# Editing a minibinder against a YncE family protein

The target was a YncE family protein from Enterobacteriaceae.

Target sequence: MKVPQAQGATDIARDPQTGRLYVASQETNNVVVLDADGKVLADTYIGAGGVSVVWDPLTSQVFAATRAGGTVAVLNKDGKLVANIPMDNTPNNLSAGPDGAVYLVSMYGTTGDKVQTGSVTKITAQK

Starting binder: LPPLPEDAISPEDLSPEDLAAMQYDPEKGELVVGGRRFRVKAVREVVIDGFRVLDVRLELIEVLSEEEAQ

Predicted structure:
């Protein structure tokens, strides 16, 4: 299924209760929200190079990583941006943990002794 | 932003199951995740827009065999 609002789609997350889809795109730099029938409900700019998106069922929020933008965007279930968390490295991949935390993997590469560096970032909504 | 390194571990190699199975050894300052053992270089925790962000900086020590990763 093609979604013209989402060029260069890199990742899709789904809310299992509503059937909504959240599509991250590296070329259009947005998250597109689709309903269960594929209708576009929202189209939200998140920053350059959307590469990963996850749905967190415990908070009903969407997290999207931007590689060139260097952020993790947080959207509510309707696609409204509620936070844009800056990172000082290159975000690459998000995973939702069973504990309600969202984990970000970011990589820097190999040092002069071929030591590979990176980071794991845990993001938790503060109660 | 720097370009992606040639030897970077693929971000797709860390599944939610890998992250749930992370093993941290505070005595050695080491973290095992995704079949790899890392030295923890820095830990930072900040609150941004109501989110607690725990950032763990890592250097790869070794890629584990399946026996070592068990």
């Amino acid at each position: 299924m093609k979604v013209p609002q989402a060029q260069g789609a890199t990742d899709i997350a789904r809310d299992p209760q509503t059937g909504r889809l959240y599509v991250a795109s590296q070329e259009t730099n947005n998250v597109v929200v689709l309903d269960a029938d594929g209708k576009v409900l929202a189209d939200t700019y998140i920053g350059a190079g959307g590469v990963s998106v996850v749905w967190d069922p415990l908070t009903s929020q969407v997290f999207a990583a931007t590689r060139a933008g260097g952020t993790v965007a947080v959207l509510n279930k309707d696609g409204k941006l509620v936070a844009n968390i800056p990172m000082d490295n290159t975000p690459n991949n998000l995973s939702a943990g069973p504990d309600g935390a969202v984990y970000l993997v970011s990589m820097y590469g190999t040092t002069g002794d071929k030591v590979q560096t990176g980071s794991v970032t845990k993001i938790t909504a503060q109660k | 932003l720097p370009p992606l390194p040639e030897d970077a571990i693929s971000p797709e190699d860390l599944s939610p199951e890998d992250l749930a199975a992370m093993q941290y050894d505070p005595e050695k300052g080491e973290l095992v995740v995704g079949g790899r053992r890392f030295r923890v270089k820095a830990v930072r925790e900040v609150v941004i827009d109501g989110f607690r962000v725990l950032d763990v900086r890592l250097e790869l020590i070794e890629v584990l065999s399946e026996e070592e990763a068990q």

All structures and outcomes here were predicted by computation, not measured, and real binding may differ.

## Strand 4 and its neighbors

The first edit was V53I, and the predicted outcome for binding was no change. In the binder's strand 4, valine and isoleucine both rested against target I85 and I123. The extra carbon found no new partner, and the starting design remained the incumbent.

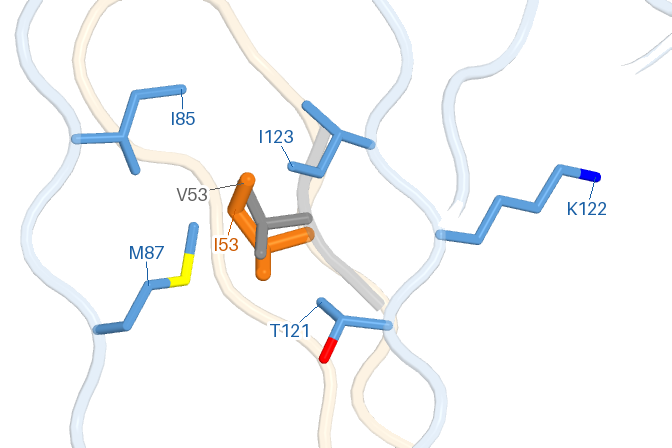
V53I near target I85 and I123, with the old side chain gray, the new one orange and target residues blue. Here and below, any dashes link polar atoms that lie close in one sampled model; the text follows the consensus of the predictions, so the two can differ.

Predicted binding deteriorated after F51Q. Binder F51, also in strand 4, had nestled among target F63, V74, A83, I85, I123 and A125. With glutamine there, the binder could not be placed reliably, probably because a polar amide is a poor partner for such a hydrophobic patch. The edit was dropped.

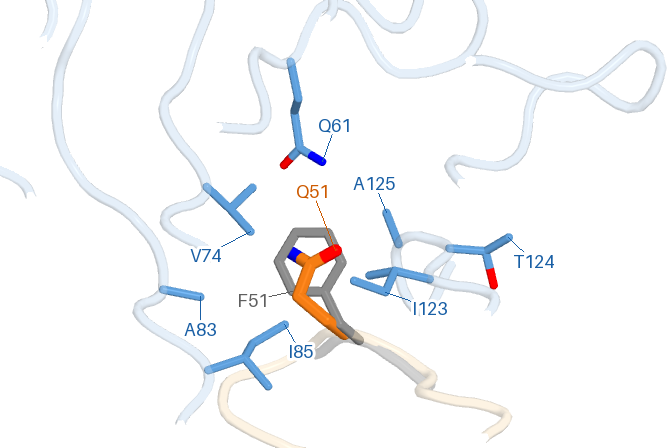
F51Q with target V74, A83, I85, I123 and A125.

Set against the incumbent, V47D came out about equivalent in the prediction. The strand 3 valine had leaned on target Q126, which aspartate only grazed, and binder V53 lost contact with target I123. Neither loss seemed to matter much, and valine stayed.

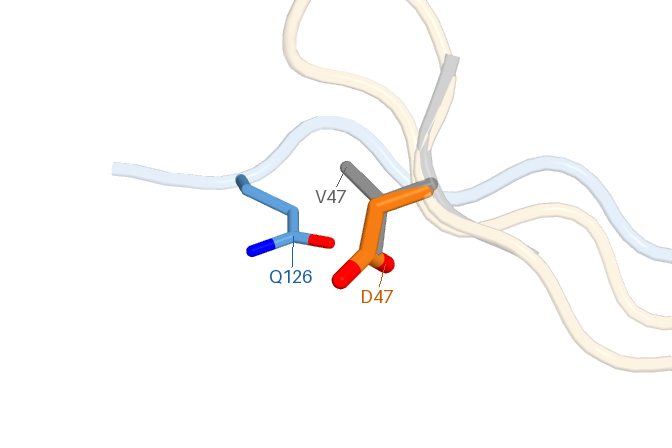
V47D beside target Q126.

Against the target, L4R+D55G+R57N made for an essentially unchanged binder in the model. Position 4, in the binder's N-terminal loop, gave up slight contact with target R67 and N92. In strand 4, R57N removed a salt bridge to target D88 and a hydrogen bond and packing with target Y108. D55G removed a hydrogen bond to target T121, but also a negative charge close to D88, so losses and relief may have offset each other. None of the edits was kept.

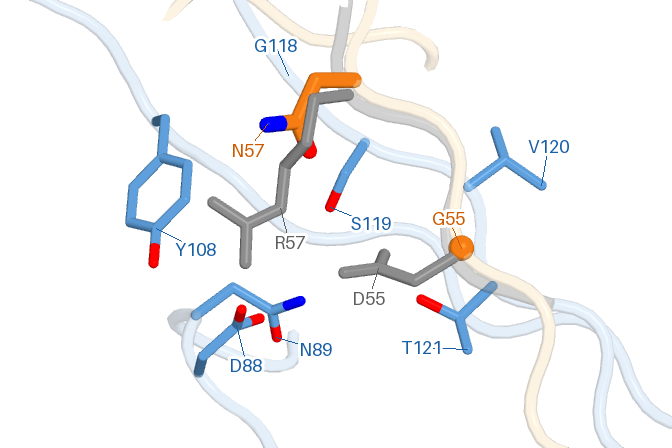
R57N and D55G with target D88, Y108, S119 and T121.

## The N-terminal loop and helix 1

There was reason to expect that L4I+P11K made binding neither stronger nor weaker. The binder's loop residue P11 had lain against target N92 and N93. Lysine kept the N93 contact and formed a salt bridge with target D11, while binder I4 only brushed target N92. An exposed charge pair often gains little over contact with water, which may explain the tie. The incumbent stood.

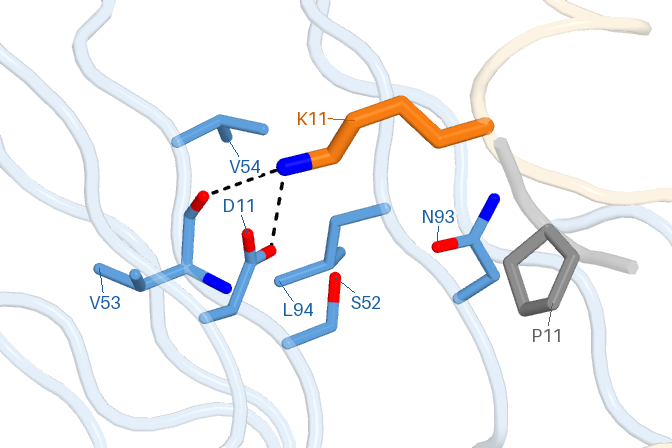
P11K near target D11 and N93, with the old binder laid onto the new pose.

Variant P11I+L19Q+A69L behaved as an improved binder in the prediction and became the incumbent. Binder position 11 left target N92 and N93, position 19 in helix 1 left target Y103, and position 69, near the C-terminus, stayed clear of the target.

The binder settled differently, with L1 making a backbone hydrogen bond to target P86, D18 a salt bridge to target K122, and A21 a contact with Y103. Binder V53 and L58 lost some hydrophobic packing. The gain may have come from this rearrangement, but no single edit could be credited.

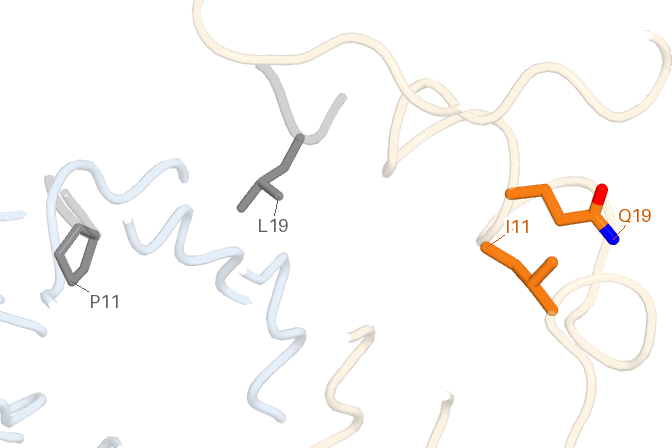
P11I and L19Q, with the old binder laid onto the new pose and no target residue close enough to draw.

## Along strand 4

Next came F51A+L54W+L60F, and the predicted outcome was a steep decline. No dependable arrangement of the complex emerged. Binder L54 and L60 had made backbone hydrogen bonds and side-chain contacts with target K122 and Q116, respectively. Alanine at 51 would leave much of the hydrophobic patch uncovered, a plausible cause given F51Q, though the two bulky aromatics may also have contributed. The variant was discarded.

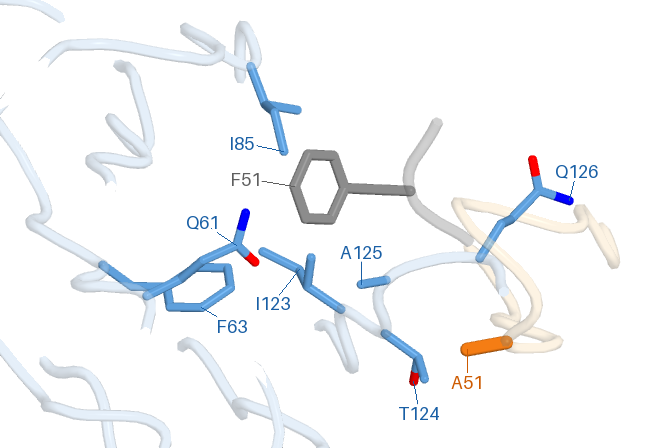
F51A near target F63, I85, I123 and A125, with the variant laid onto the earlier design's pose.

Modelled binding worsened after L58F. Like leucine, the phenylalanine kept a backbone hydrogen bond to target G118 and lay against G118 and S119, and it also reached target V120. The contacts did not explain the decline, although a rigid ring may fit this spot less comfortably. Leucine was retained.

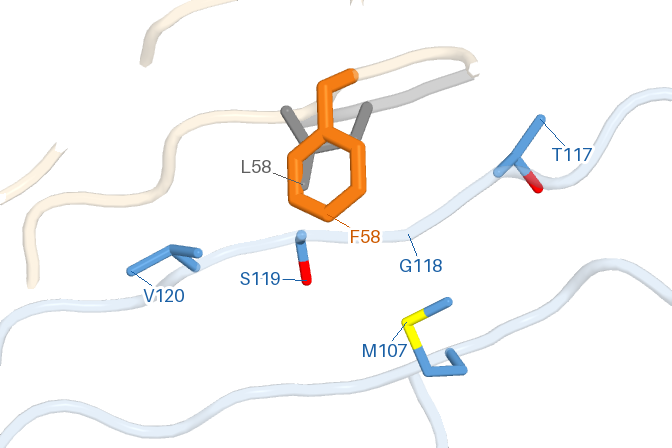
L58F with target G118, S119 and V120.

Compared with the incumbent, Q19L+V56Y was predicted to bind better, and it took over. Binder Q19 had made no lasting contact, whereas the restored leucine sat against target Y103, V105 and V120, a surface suited to a nonpolar side chain. Tyrosine at 56 simply kept valine's backbone hydrogen bond to V120.

The binder moved again, bringing I11 onto target V105, P16 onto target S95 and A20 onto target P98, and giving up the contacts that its L1, D18 and A21 had gained earlier. Leucine's packing was an appealing explanation, but the two edits were never tested apart.

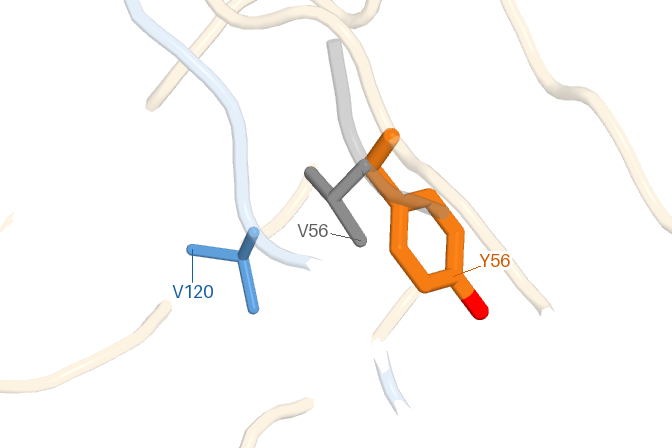
V56Y beside target V120.

In the model, F51V+L58K made for a far worse binder, with no trustworthy placement on the target. Valine offered much less surface than binder F51 to the patch around target F63 and I123, while lysine put a charge where binder L58 had met the nonpolar target V120. Either could have been responsible, and neither was kept.

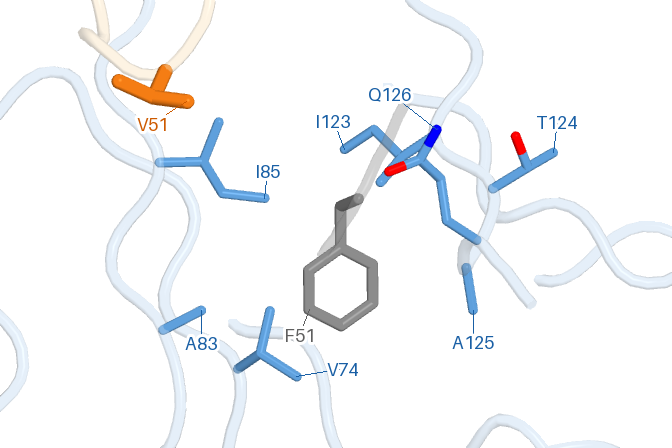
F51V near target V74, I85, I123 and A125, with the variant laid onto the earlier design's pose.

## The surfaces around target Y103 and F63

M22F was expected to make binding weaker. In the loop after helix 1, methionine had lain along target K122, whereas phenylalanine met target Y103. Binder L14 gained contacts with target S95 and V105, but binder P16 lost S95, and L19 lost target V105 and V120. The ring may have unseated the helix, so methionine stayed.

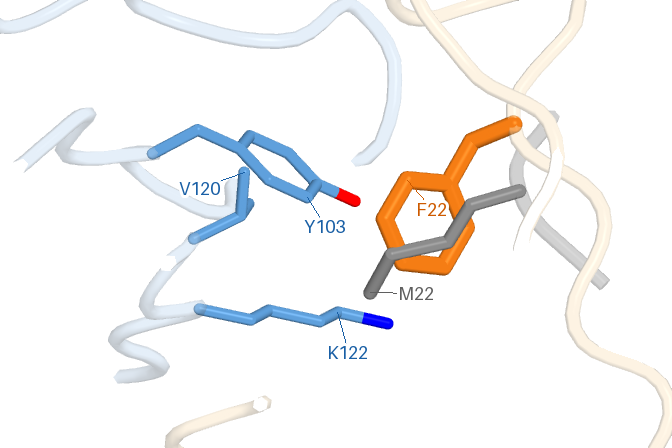
M22F with target Y103, V120 and K122.

Variant F51I behaved much like the incumbent in the prediction and was not adopted. Isoleucine still reached target F63, V74 and I123, though no longer A83, I85 or A125, and binder R57 gained a hydrogen bond to the backbone of target M87. Alongside F51Q, this suggested that the patch needed a sizeable hydrophobic side chain, but not necessarily an aromatic one.

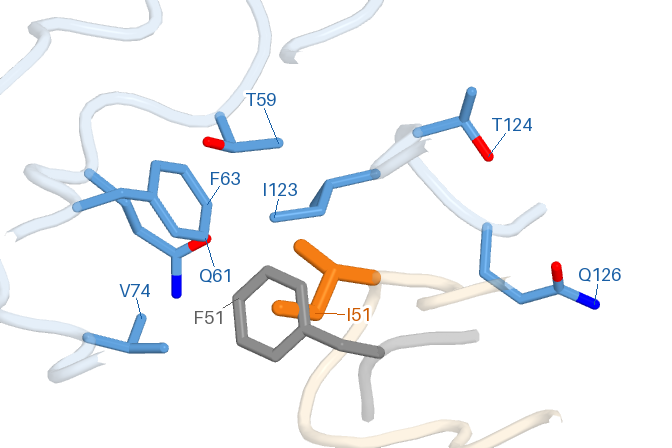
F51I with target F63, V74 and I123.

## The N-terminal loop and strand 3

The binder then received I11L+V47A+L58M, with no appreciable change in predicted binding. Leucine at 11 held on to target V105 and G118 but lost M107, and alanine at 47 only skimmed target Q126. Methionine at 58 preserved both the backbone bond to G118 and the contact with target V120, suggesting room for a flexible nonpolar chain. The incumbent remained.

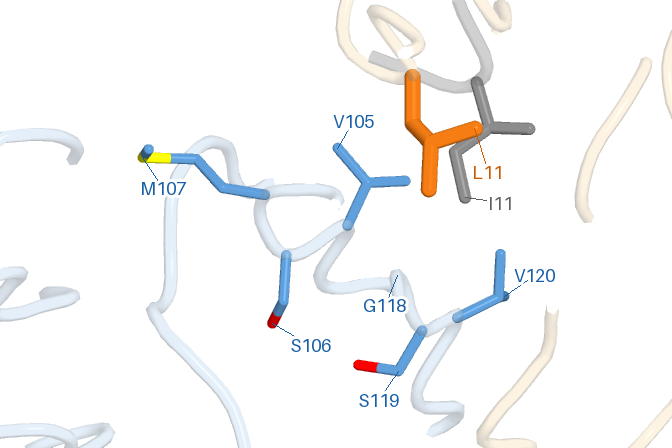
I11L with target V105, M107 and G118.

Predicted binding improved after S10G, which was carried forward. The binder's serine had only grazed target M107 and Q116, and glycine made no persistent contact. The gains lay earlier in the loop, where binder P2 formed a backbone hydrogen bond to target R67, L4 settled against R67, and I9 met target Q116. Glycine allows backbone angles that other residues disfavor, which may have helped the loop lie along the target.

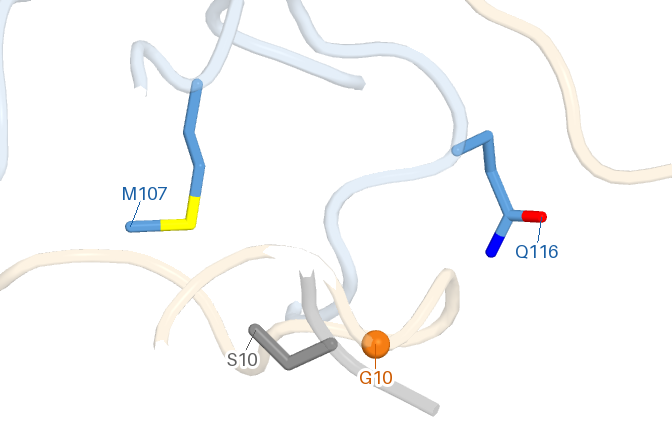
S10G near target M107 and Q116.

Relative to this new incumbent, V43M was computed to be about equivalent. Neither side chain at this strand 3 position engaged the target, and the loss of a hydrogen bond between binder D55 and target S119 had no evident cost. Valine was kept.

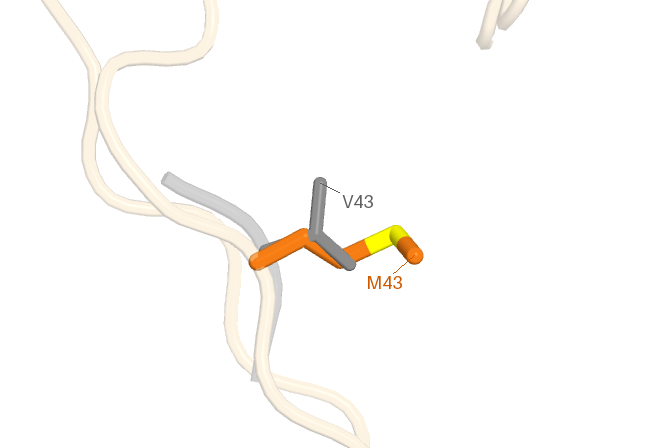
V43M, with no target residue close enough to draw.

A8S+R44V made for a worse predicted binder and was set aside. Binder A8 had rested against target K114 and formed a backbone hydrogen bond with target V115, and serine did neither. In strand 3, valine lost arginine's slight contact with target P86 and D88. Binder L1, P2 and L4 also let go of target R67. A loosened loop was a plausible cause, though the effect of A8S was not isolated.

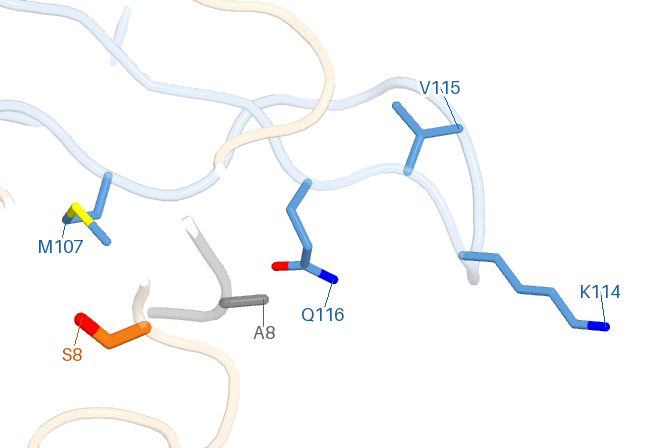
A8S with target M107, K114, V115 and Q116.

There was reason to expect that K41L left binding about as strong as before. The strand 3 lysine had no stable partner on the target, and leucine merely brushed target T117, apparently too lightly to help. The incumbent was unchanged.

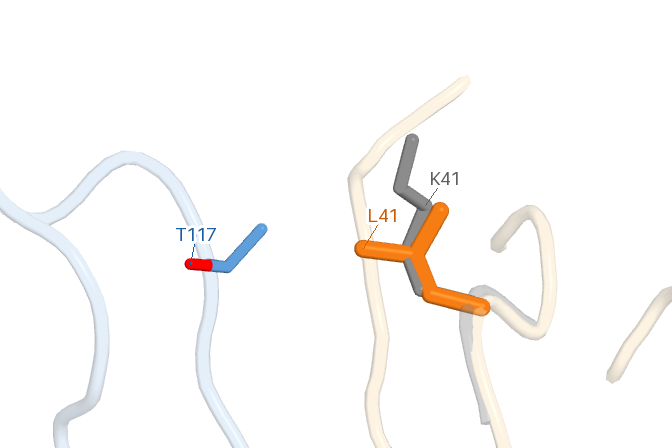
K41L beside target T117.

Variant P2Y was modelled as comparable to the incumbent and was not kept. Tyrosine lost the backbone hydrogen bond from binder P2 to target R67 and found no replacement, and binder L1 also slipped off R67. Those contacts at the tip of the loop therefore seemed dispensable.

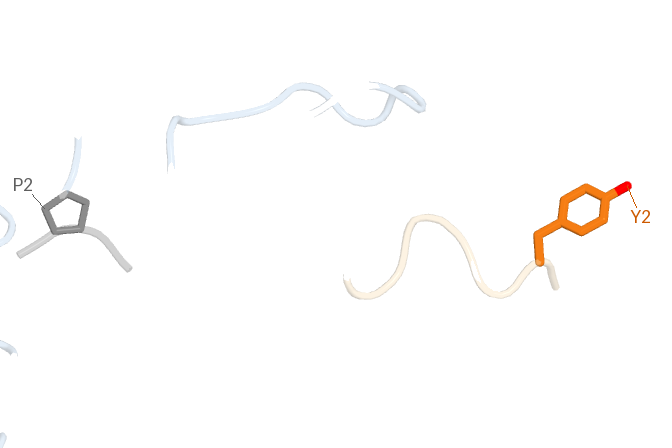
P2Y, with the old binder laid onto the new pose and no target residue close enough to draw.

## The interface as a whole

The best design carried S10G+P11I+V56Y+A69L, with position 19 back at its original leucine. It was predicted to bind far better than the starting design, and its interface was modelled with confidence.

Final binder: LPPLPEDAIGIEDLSPEDLAAMQYDPEKGELVVGGRRFRVKAVREVVIDGFRVLDYRLELIEVLSEEELQ

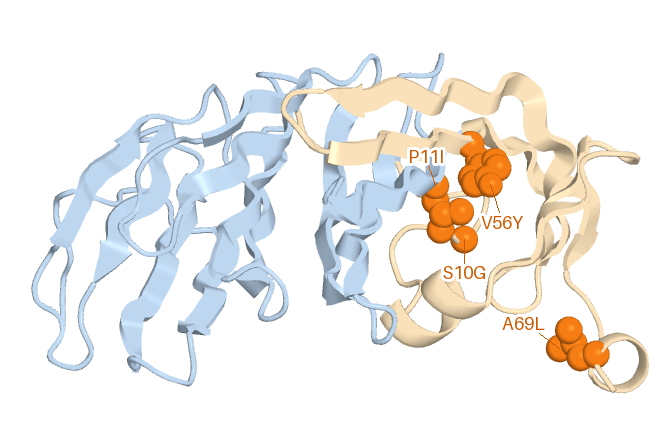
The final complex, with the target pale blue, the binder pale orange and side chains that differ from the start shown as orange spheres.

The predictions favored a binder that paired with the target's strand edge, using the backbone of binder positions 50, 52, 54, 56 and 58 along target Q126, T124, K122, V120 and G118. Position 51 needed a large hydrophobic side chain for the patch around target F63, V74 and I123. Phenylalanine and isoleucine both served, glutamine did not, and alanine and valine appeared only in combinations that fared far worse. At 58, the predictions favored leucine, apparently tolerated methionine, and argued against phenylalanine and possibly lysine.

Beside that strand, the favored design placed the nonpolar binder residues I11 and L19 on the surface formed by target Y103, V105, M107 and V120, with methionine preferred to phenylalanine at 22. Its N-terminal loop did better with glycine than serine at 10, and binder A8, bonded to the backbone of target V115, seemed worth preserving. The edits tried at binder positions 2, 41, 43, 47 and 53 made little predicted difference. Extra contacts alone were a poor guide, and the changes to avoid were mainly those that uncovered the hydrophobic patch or pulled the helix or loop away from the target.